Recognition of a STAS domain-containing protein by a helical minibinder

The site on this STAS domain-containing protein mixes aromatic rings, glycines that leave the backbone exposed, and acidic side chains. A binder has to cover this uneven surface while compensating any polar groups that it takes away from water.

Target: MAANFRISTRKDADGIHLRLQGDFDGSSAYELLNVLKSRCRGISRVFIHTGRLRSVHPFGLGVFGSNLDFLKNRAVRVVYCGRHAAEISPGVRP

Starting binder, 86 residues: MSEKEKKFVKRALKFIEKNPEIFEDDIKDAESLKELLKLLLKVYKALIKGDMSQILKILEKYPPDVRKIALKIMSELYPKIMEDNQ

This is the structural model for those sequences.
Amino acid sequence: MAANFRISTRKDADGIHLRLQGDFDGSSAYELLNVLKSRCRGISRVFIHTGRLRSVHPFGLGVFGSNLDFLKNRAVRVVYCGRHAAEISPGVRP
Amino acid sequence: MSEKEKKFVKRALKFIEKNPEIFEDDIKDAESLKELLKLLLKVYKALIKGDMSQILKILEKYPPDVRKIALKIMSELYPKIMEDNQ
């Protein structure tokens, strides 16, 4: 429950890279959404690196996955990378 | 309050009692706790309706520290909430 979640941001020629560290819970999801809304305007690609995540909480997945409508009006592609990419990537995969 | 809402509030209170370090000095008195429980109940109601975007709209009305605490509590209680509402 410690506040150990962190988003590290790096911009390069490919786009913006967001490296997630720590526990991905509802608070983490909210923070990531805010970074996407504010820091990724005018960017064609955003890479979300999940390899440093220690845990993923189901509520965090719900908060994140259900609040991405703002991306529909942007010409941006979000690419999920690393160990937890499948869990965090939005979309239904039975 | 419904029985499920009472059960949720009881679980939230138990979690707060067992995890005082998460709150530092933010929940020092009955009024602060009462305000947090009111917020948590609003978030709970939106959650069981499946309105996840309403959850964030509710939280925008509260200070950043309160939002963070509420989201962490909901994250911990979420599996039991879903189990109770099947």

Every structure and binding outcome here is computed, not measured. At the start, binder helices 4 and 5 lie across target Tyr30 and Phe59. Each mutant is made from, and compared with, the best design so far, called the incumbent. Residues belong to the binder unless marked as the target's.

Mutant 1. Ser53→Tyr + Ile55→Met + Leu71→Met + Lys72→Met. Ser53 grazes target Asn67, Ile55 meets target Phe59, Leu71 spans target Gly26, Ser27, Tyr30 and Phe59, and Lys72 forms a salt bridge with target Asp25. This variant is predicted to bind far worse. It has no reliable placement, perhaps because a charge pair is removed while the nonpolar face is reshaped.

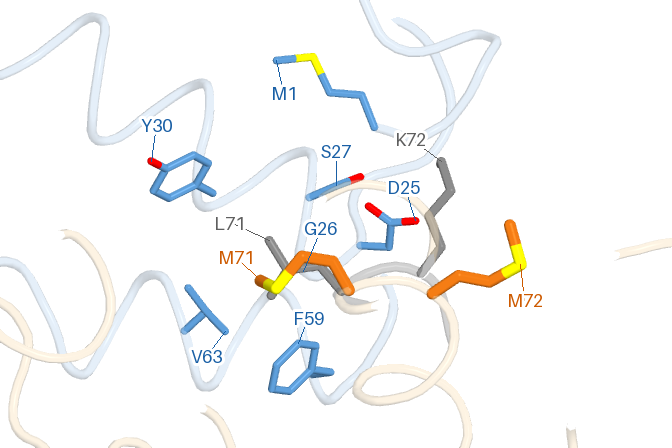
Leu71→Met + Lys72→Met, with old side chains gray, new ones orange, and target residues, including Asp25, Tyr30 and Phe59, blue. Dashes in these pictures mark polar contacts in a single prediction; only those that persist from model to model count as bonds in the text.

Mutant 2. Ile22→Leu + Arg67→Lys + Ala70→Val. Ile22 touches target Met1, Arg67 rests on target Tyr30, and Ala70 has no regular partner. Placed in the incumbent, these edits leave predicted binding about where it was, and are not kept. Leu22 releases target Met1, while Lys67 lies against target Tyr30 and hydrogen-bonds to it, suggesting that one long cation can replace another.

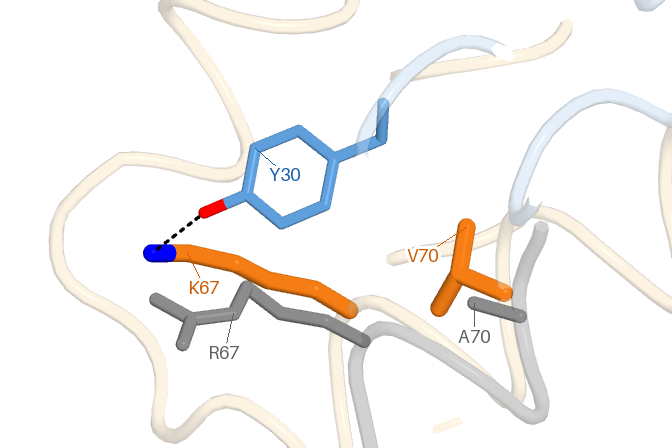
Arg67→Lys + Ala70→Val, with target Tyr30.

Mutant 3. Ser53→Asn + Glu60→Asp + Lys72→Tyr. Ser53 and Glu60 skim target Asn67 and Tyr30, respectively, and Lys72 pairs with target Asp25. The modelled complex is looser than the incumbent's. Asn53 and Asp60 turn their light contacts into hydrogen bonds, but Tyr72 keeps only target Met1. The lost salt bridge may outweigh those gains.

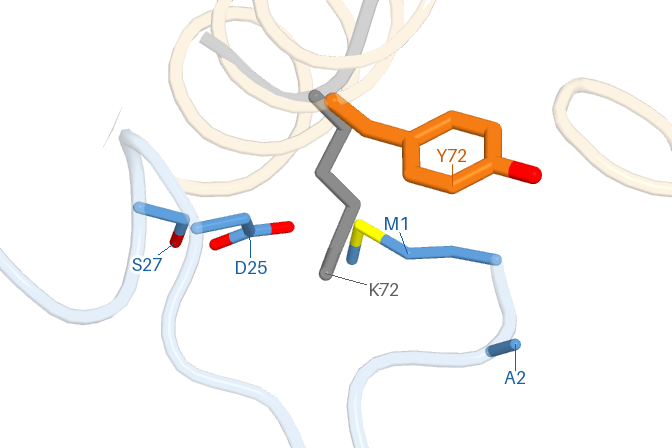
Lys72→Tyr, with target Met1 and Asp25.

Mutant 4. Ser32→Glu + Glu35→Leu + Ser53→Lys + Gln54→Glu. Of the old residues, only Ser53 reaches the target, brushing its Asn67. With these edits, binding is expected to improve, and this mutant becomes the incumbent. Lys53 forms a salt bridge with target Asp69, the likeliest cause, since the other new residues make no lasting contact. Elsewhere, the Met52 backbone hydrogen-bonds to target Asn67, Leu59 meets target Tyr30, and Leu56 leaves target Val63.

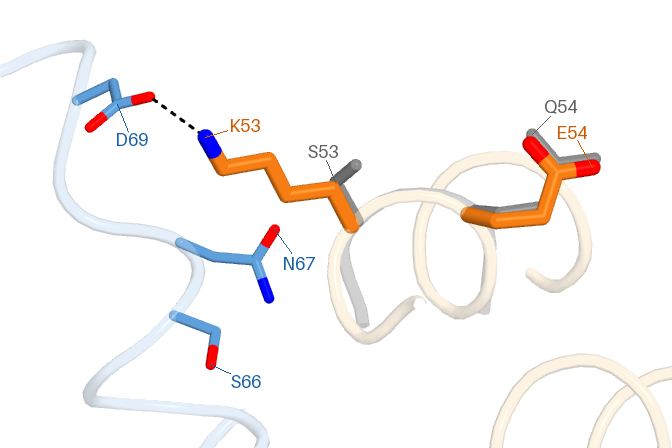
Ser53→Lys + Gln54→Glu, with target Ser66, Asn67 and Asp69.

Mutant 5. Lys53→Ala + Ile55→Asn + Arg67→His + Glu76→Gln. The old residues contact target Asp69, Phe59, Tyr30 and, faintly, His57, respectively. The takeaway is that predicted binding deteriorates sharply. The salt bridge at 53 and the hydrogen bonds at 52 and 67 vanish, and target Phe59 loses contact with both Asn55 and Leu47. Uncovering that ring probably compounds the polar losses.

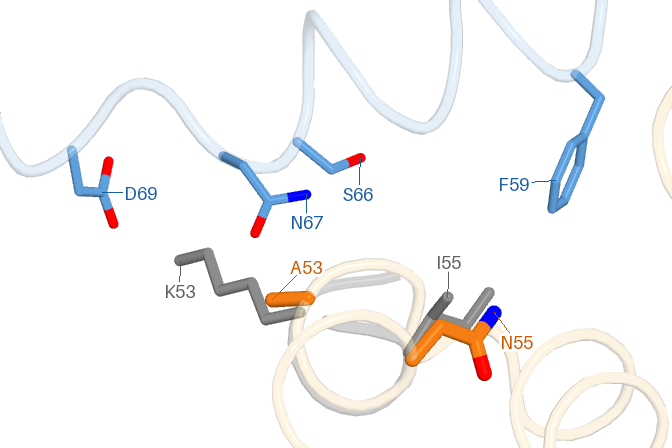
Lys53→Ala + Ile55→Asn, with target Phe59 and Asp69.

Mutant 6. Leu56→Met + Leu71→Ala + Glu76→Asp + Tyr78→Phe. Both leucines touch target Tyr30, Leu71 and Tyr78 touch target Phe59, and Glu76 grazes target His57. This variant is computed to bind far worse. Met56 adds target Leu33 and Phe78 keeps its partners, but Ala71 reaches neither ring, and Leu59 leaves target Tyr30. Alanine plausibly opens a cavity in the middle of the interface.

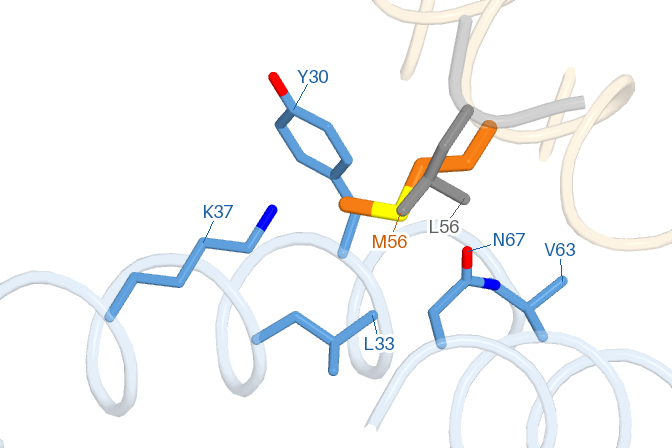
Leu56→Met, with target Tyr30, Leu33 and Asn67.

Mutant 7. Leu47→Met + Lys53→Phe + Leu71→Lys + Tyr78→Phe. Lys53 pairs with target Asp69, while the others gather around target Phe59. In the incumbent, these edits shift predicted binding very unfavorably. No dependable complex emerges. Burying a charge at 71 would be costly, as might losing the salt bridge at 53.

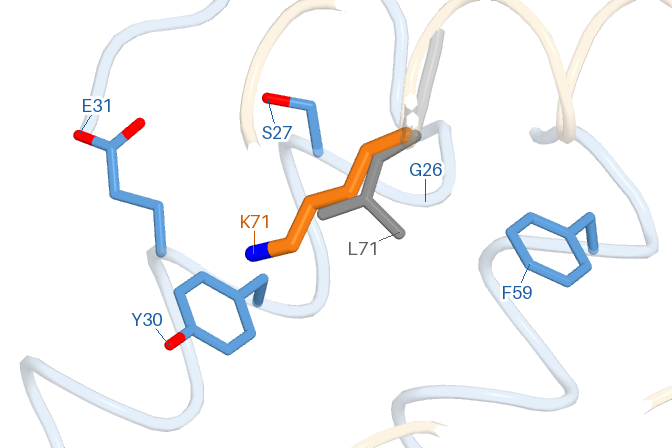
Leu71→Lys, laid onto the incumbent's pose, with target Gly26, Tyr30 and Phe59.

Mutant 8. Lys53→Leu + Ile55→Phe + Leu59→His + Ser75→Phe. The first three contact target Asp69, Phe59 and Tyr30, respectively, and Ser75 hydrogen-bonds to the backbone of target Gly26. The complex is predicted to be far looser than the incumbent's. Its geometry is uncertain, but phenylalanine cannot supply serine's hydrogen bond and may be too bulky so near the target backbone.

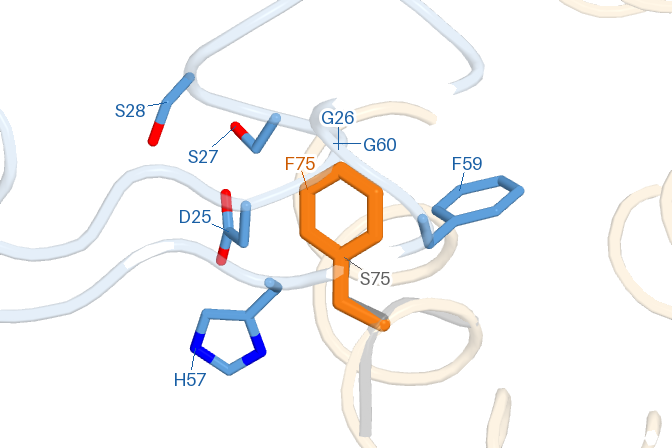
Ser75→Phe, laid onto the incumbent's pose, with target Asp25, Gly26 and Phe59.

Mutant 9. Lys53→Gln + Glu60→Asn + Lys68→Pro + Tyr78→Trp. Lys53 pairs with target Asp69, Glu60 and Lys68 skim target Tyr30 and Ser27, and Tyr78 covers target Pro58 and Phe59. If these edits were made, binding would be expected to suffer severely. Gln53 loses the salt bridge, while the other positions keep their contacts. Proline, lacking a backbone amide hydrogen, may also destabilize helix 5.

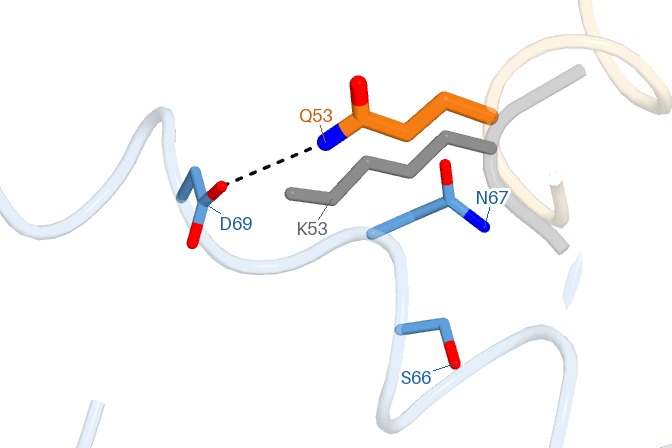
Lys53→Gln, with target Ser66, Asn67 and Asp69.

Mutant 10. Leu59→Ile + Arg67→Ser + Tyr78→Asp. Leu59 and Arg67 engage target Tyr30, and Tyr78 lies on target Pro58 and Phe59. On balance, predicted binding holds roughly steady, and the incumbent stays. Ile59 keeps its partner and Ser67 lets go. Asp78 still touches target Phe59 and hydrogen-bonds to its backbone, and Leu56 regains target Val63, which may offset the losses.

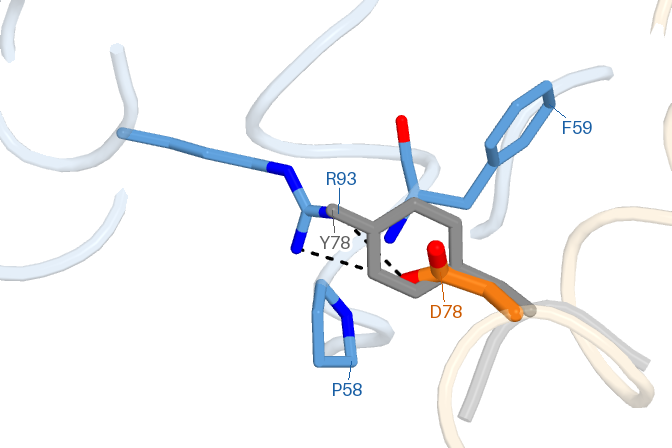
Tyr78→Asp, with target Pro58, Phe59 and Arg93.

Mutant 11. Glu31→Met + Leu47→Phe + Met52→Leu + Met74→Phe. Glu31 has no regular partner. The others touch target Phe59, with Met52 also covering target Gly62, Val63 and Ser66. This variant is predicted to bind far worse. Both new rings meet target Phe59, but Leu52 and Ser75 lose it, and Leu52 also loses target Val63. Branched leucine may lack methionine's reach, or the rings may crowd their neighbors.

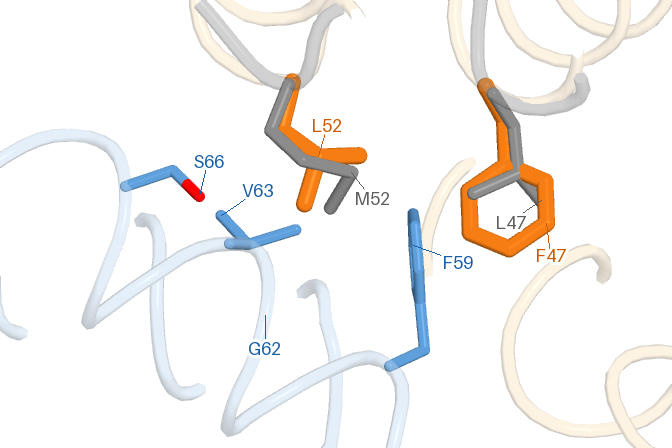
Met52→Leu + Leu47→Phe, with target Phe59, Gly62, Val63 and Ser66.

Mutant 12. Lys53→Tyr + Leu59→Tyr + Leu71→Thr + Lys72→Pro. The lysines pair with target Asp69 and Asp25, and both leucines touch target Tyr30. Introduced into the incumbent, these edits move computed binding steeply downward. The binder cannot be placed with confidence, plausibly because both charge pairs are removed and proline disturbs helix 5.

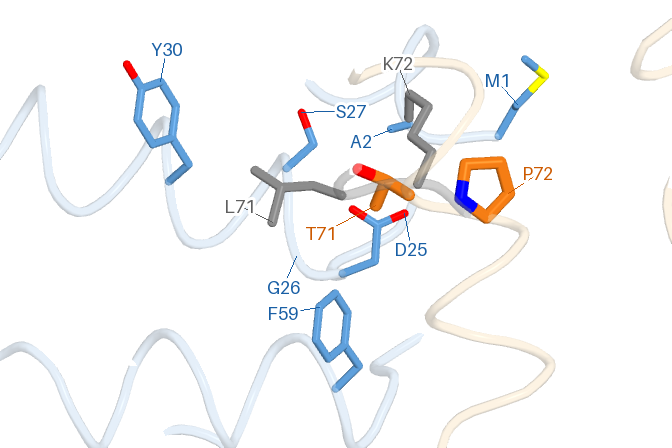
Leu71→Thr + Lys72→Pro, with target Asp25, Tyr30 and Phe59.

Mutant 13. Met52→Tyr + Arg67→Trp + Ser75→Leu. Met52 lies over target Gly62 and its neighbors, while Arg67 and Ser75 hydrogen-bond to target Tyr30 and Gly26, respectively. The predicted complex is much looser than the incumbent's. No trustworthy arrangement is found. Added bulk opposite the target's glycines may hold the two surfaces apart.

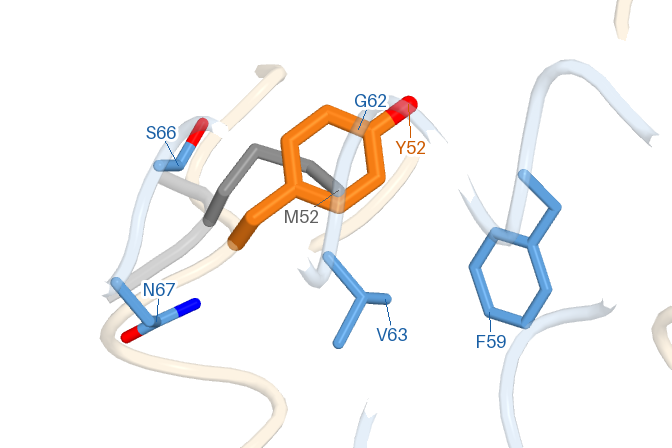
Met52→Tyr, with target Phe59, Gly62 and Ser66.

Mutant 14. Lys53→Tyr + Leu56→Gln + Arg67→Ile. Lys53 pairs with target Asp69, Leu56 touches target Tyr30 and Asn67, and Arg67 hydrogen-bonds to that tyrosine. With these edits, modelled binding is badly compromised. Tyr53 rests on target Ser66 with no salt bridge, Gln56 leaves target Tyr30, Ile67 offers no hydrogen bond, and Ser75 leaves target Phe59. Lost charge pairing and poorer ring coverage probably both contribute.

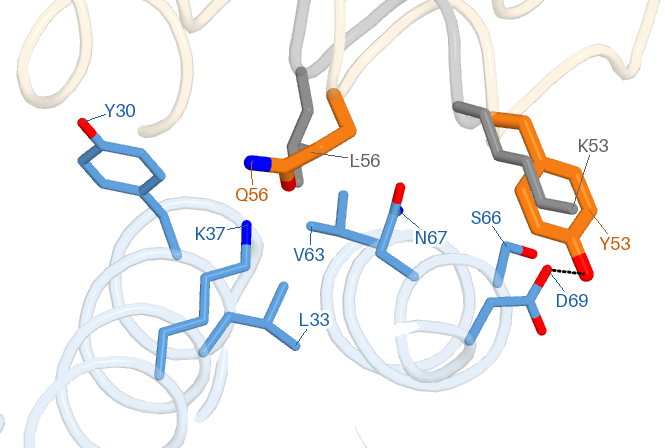
Leu56→Gln + Lys53→Tyr, with target Tyr30, Ser66, Asn67 and Asp69.

Mutant 15. Met52→Pro + Lys53→Glu + Lys72→Arg. Met52 stretches from target Phe59 to Ser66, and the lysines pair with target Asp69 and Asp25. The upshot is that predicted binding deteriorates greatly. Pro52 retains only target Ser66, and Glu53 sits near target Asp69, which probably repels it. Arg72, although still positive, fails to keep the salt bridge.

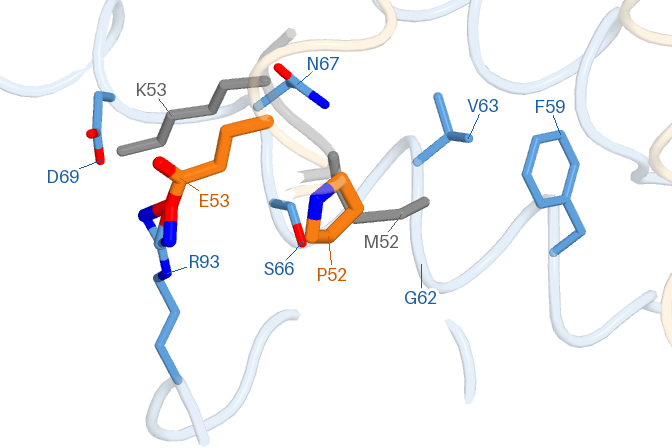
Met52→Pro + Lys53→Glu, with target Phe59, Ser66 and Asp69.

Mutant 16. Leu56→Met + Arg67→Trp + Leu71→Ile + Glu76→Asp. The first three surround target Tyr30, and Glu76 brushes target His57. This variant is expected to bind far worse. Its position is too uncertain to supply an explanation, though a bulky indole and a β-branched isoleucine could spoil the fit around that tyrosine.

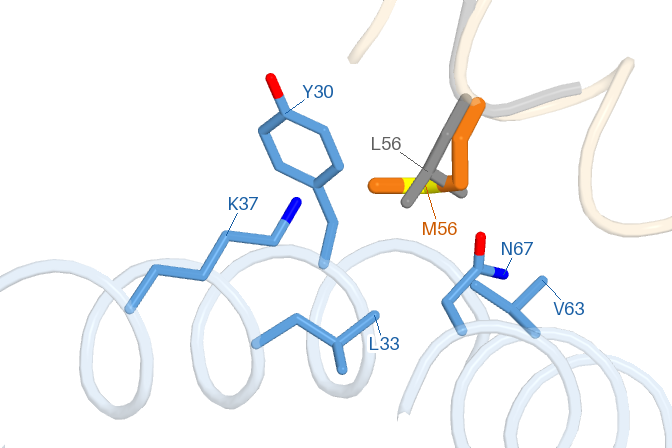
Leu56→Met, with target Tyr30, Leu33 and Val63.

Mutant 17. Asp29→Asn + Leu47→Val + Lys68→Arg. Asp29 lies in a loop without a regular target partner, Leu47 in helix 3 touches target Phe59, and Lys68 grazes target Ser27. Placed in the incumbent, these edits shift predicted binding favorably, and all are carried forward. Asn29 remains unengaged, Val47 now only skims target Phe59, and Arg68 still grazes target Ser27. These contacts do not explain the gain.

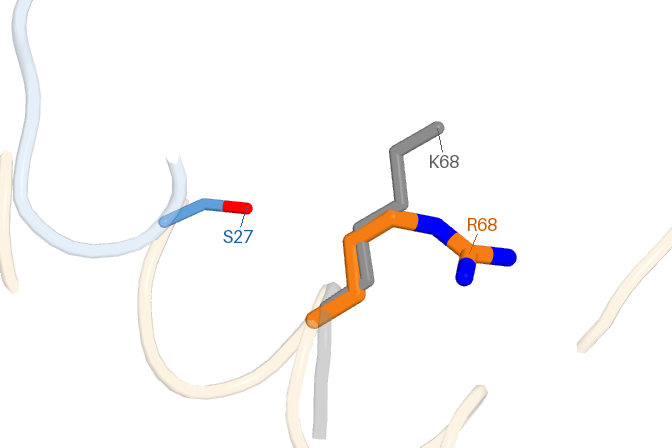
Lys68→Arg, with target Ser27.

Mutant 18. Val47→Tyr + Leu56→Tyr + Lys72→Arg. Val47 skims target Phe59, Leu56 touches target Tyr30 and Asn67, and Lys72 pairs with target Asp25. The modelled complex is far looser than the incumbent's. Tyr47 rests on target Phe59 and Tyr56 hydrogen-bonds to target Asn34 and Lys37, but Arg72 trades its salt bridge for target Met1. Target Tyr30 loses Leu71 and its hydrogen bond with Arg67. The new contacts seem to displace more valuable ones.

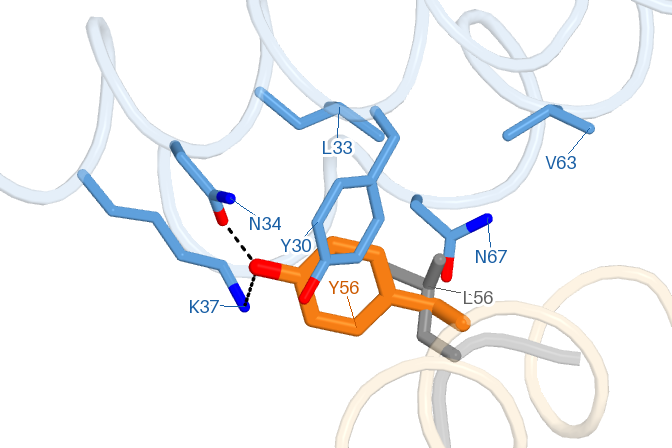
Leu56→Tyr, with target Tyr30, Asn34 and Lys37.

The best design is mutant 17, predicted to bind better than the start through a confidently modelled interface. It carries Asp29→Asn + Ser32→Glu + Glu35→Leu + Leu47→Val + Ser53→Lys + Gln54→Glu + Lys68→Arg.

Final binder: MSEKEKKFVKRALKFIEKNPEIFEDDIKNAEELKLLLKLLLKVYKAVIKGDMKEILKILEKYPPDVRRIALKIMSELYPKIMEDNQ

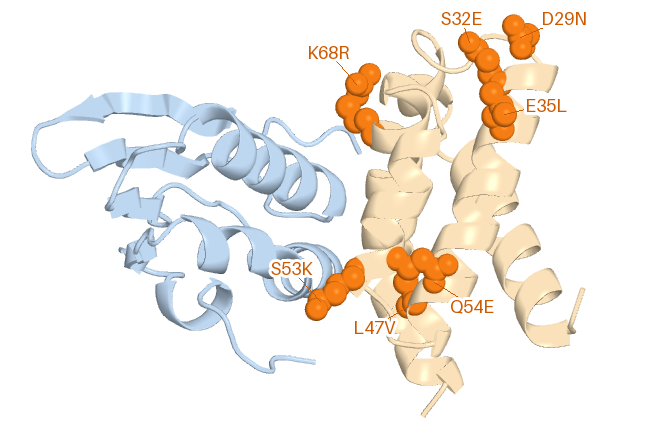
The final complex, with the target pale blue, the binder pale orange, and side chains that differ from the start as orange spheres.

Because edits always come in groups, the preference at any one position is an inference. The predictions favor a fitted nonpolar face: Met52, Ile55 and Met74 against target Phe59, Leu56 and Leu59 against target Tyr30, and Leu71 spanning both rings. They favor a small hydrogen-bonding residue, Ser75, at the backbone of target Gly26, and lysines at 53 and 72 to pair with target Asp69 and Asp25. There is some latitude, since mutants with isoleucine at 59, lysine or serine at 67, or aspartate at 78 hold about level, and valine at 47 accompanies a gain.

The predictions disfavor mutants that replace Met52 or Leu71, put polar amides at 55 or 56, add bulk at 47 or 75, or introduce proline into the contacting helices. They also disfavor giving up either salt-bridging lysine, even for arginine at 72. Extra contacts appear to be a poor exchange for covered rings and paired charges.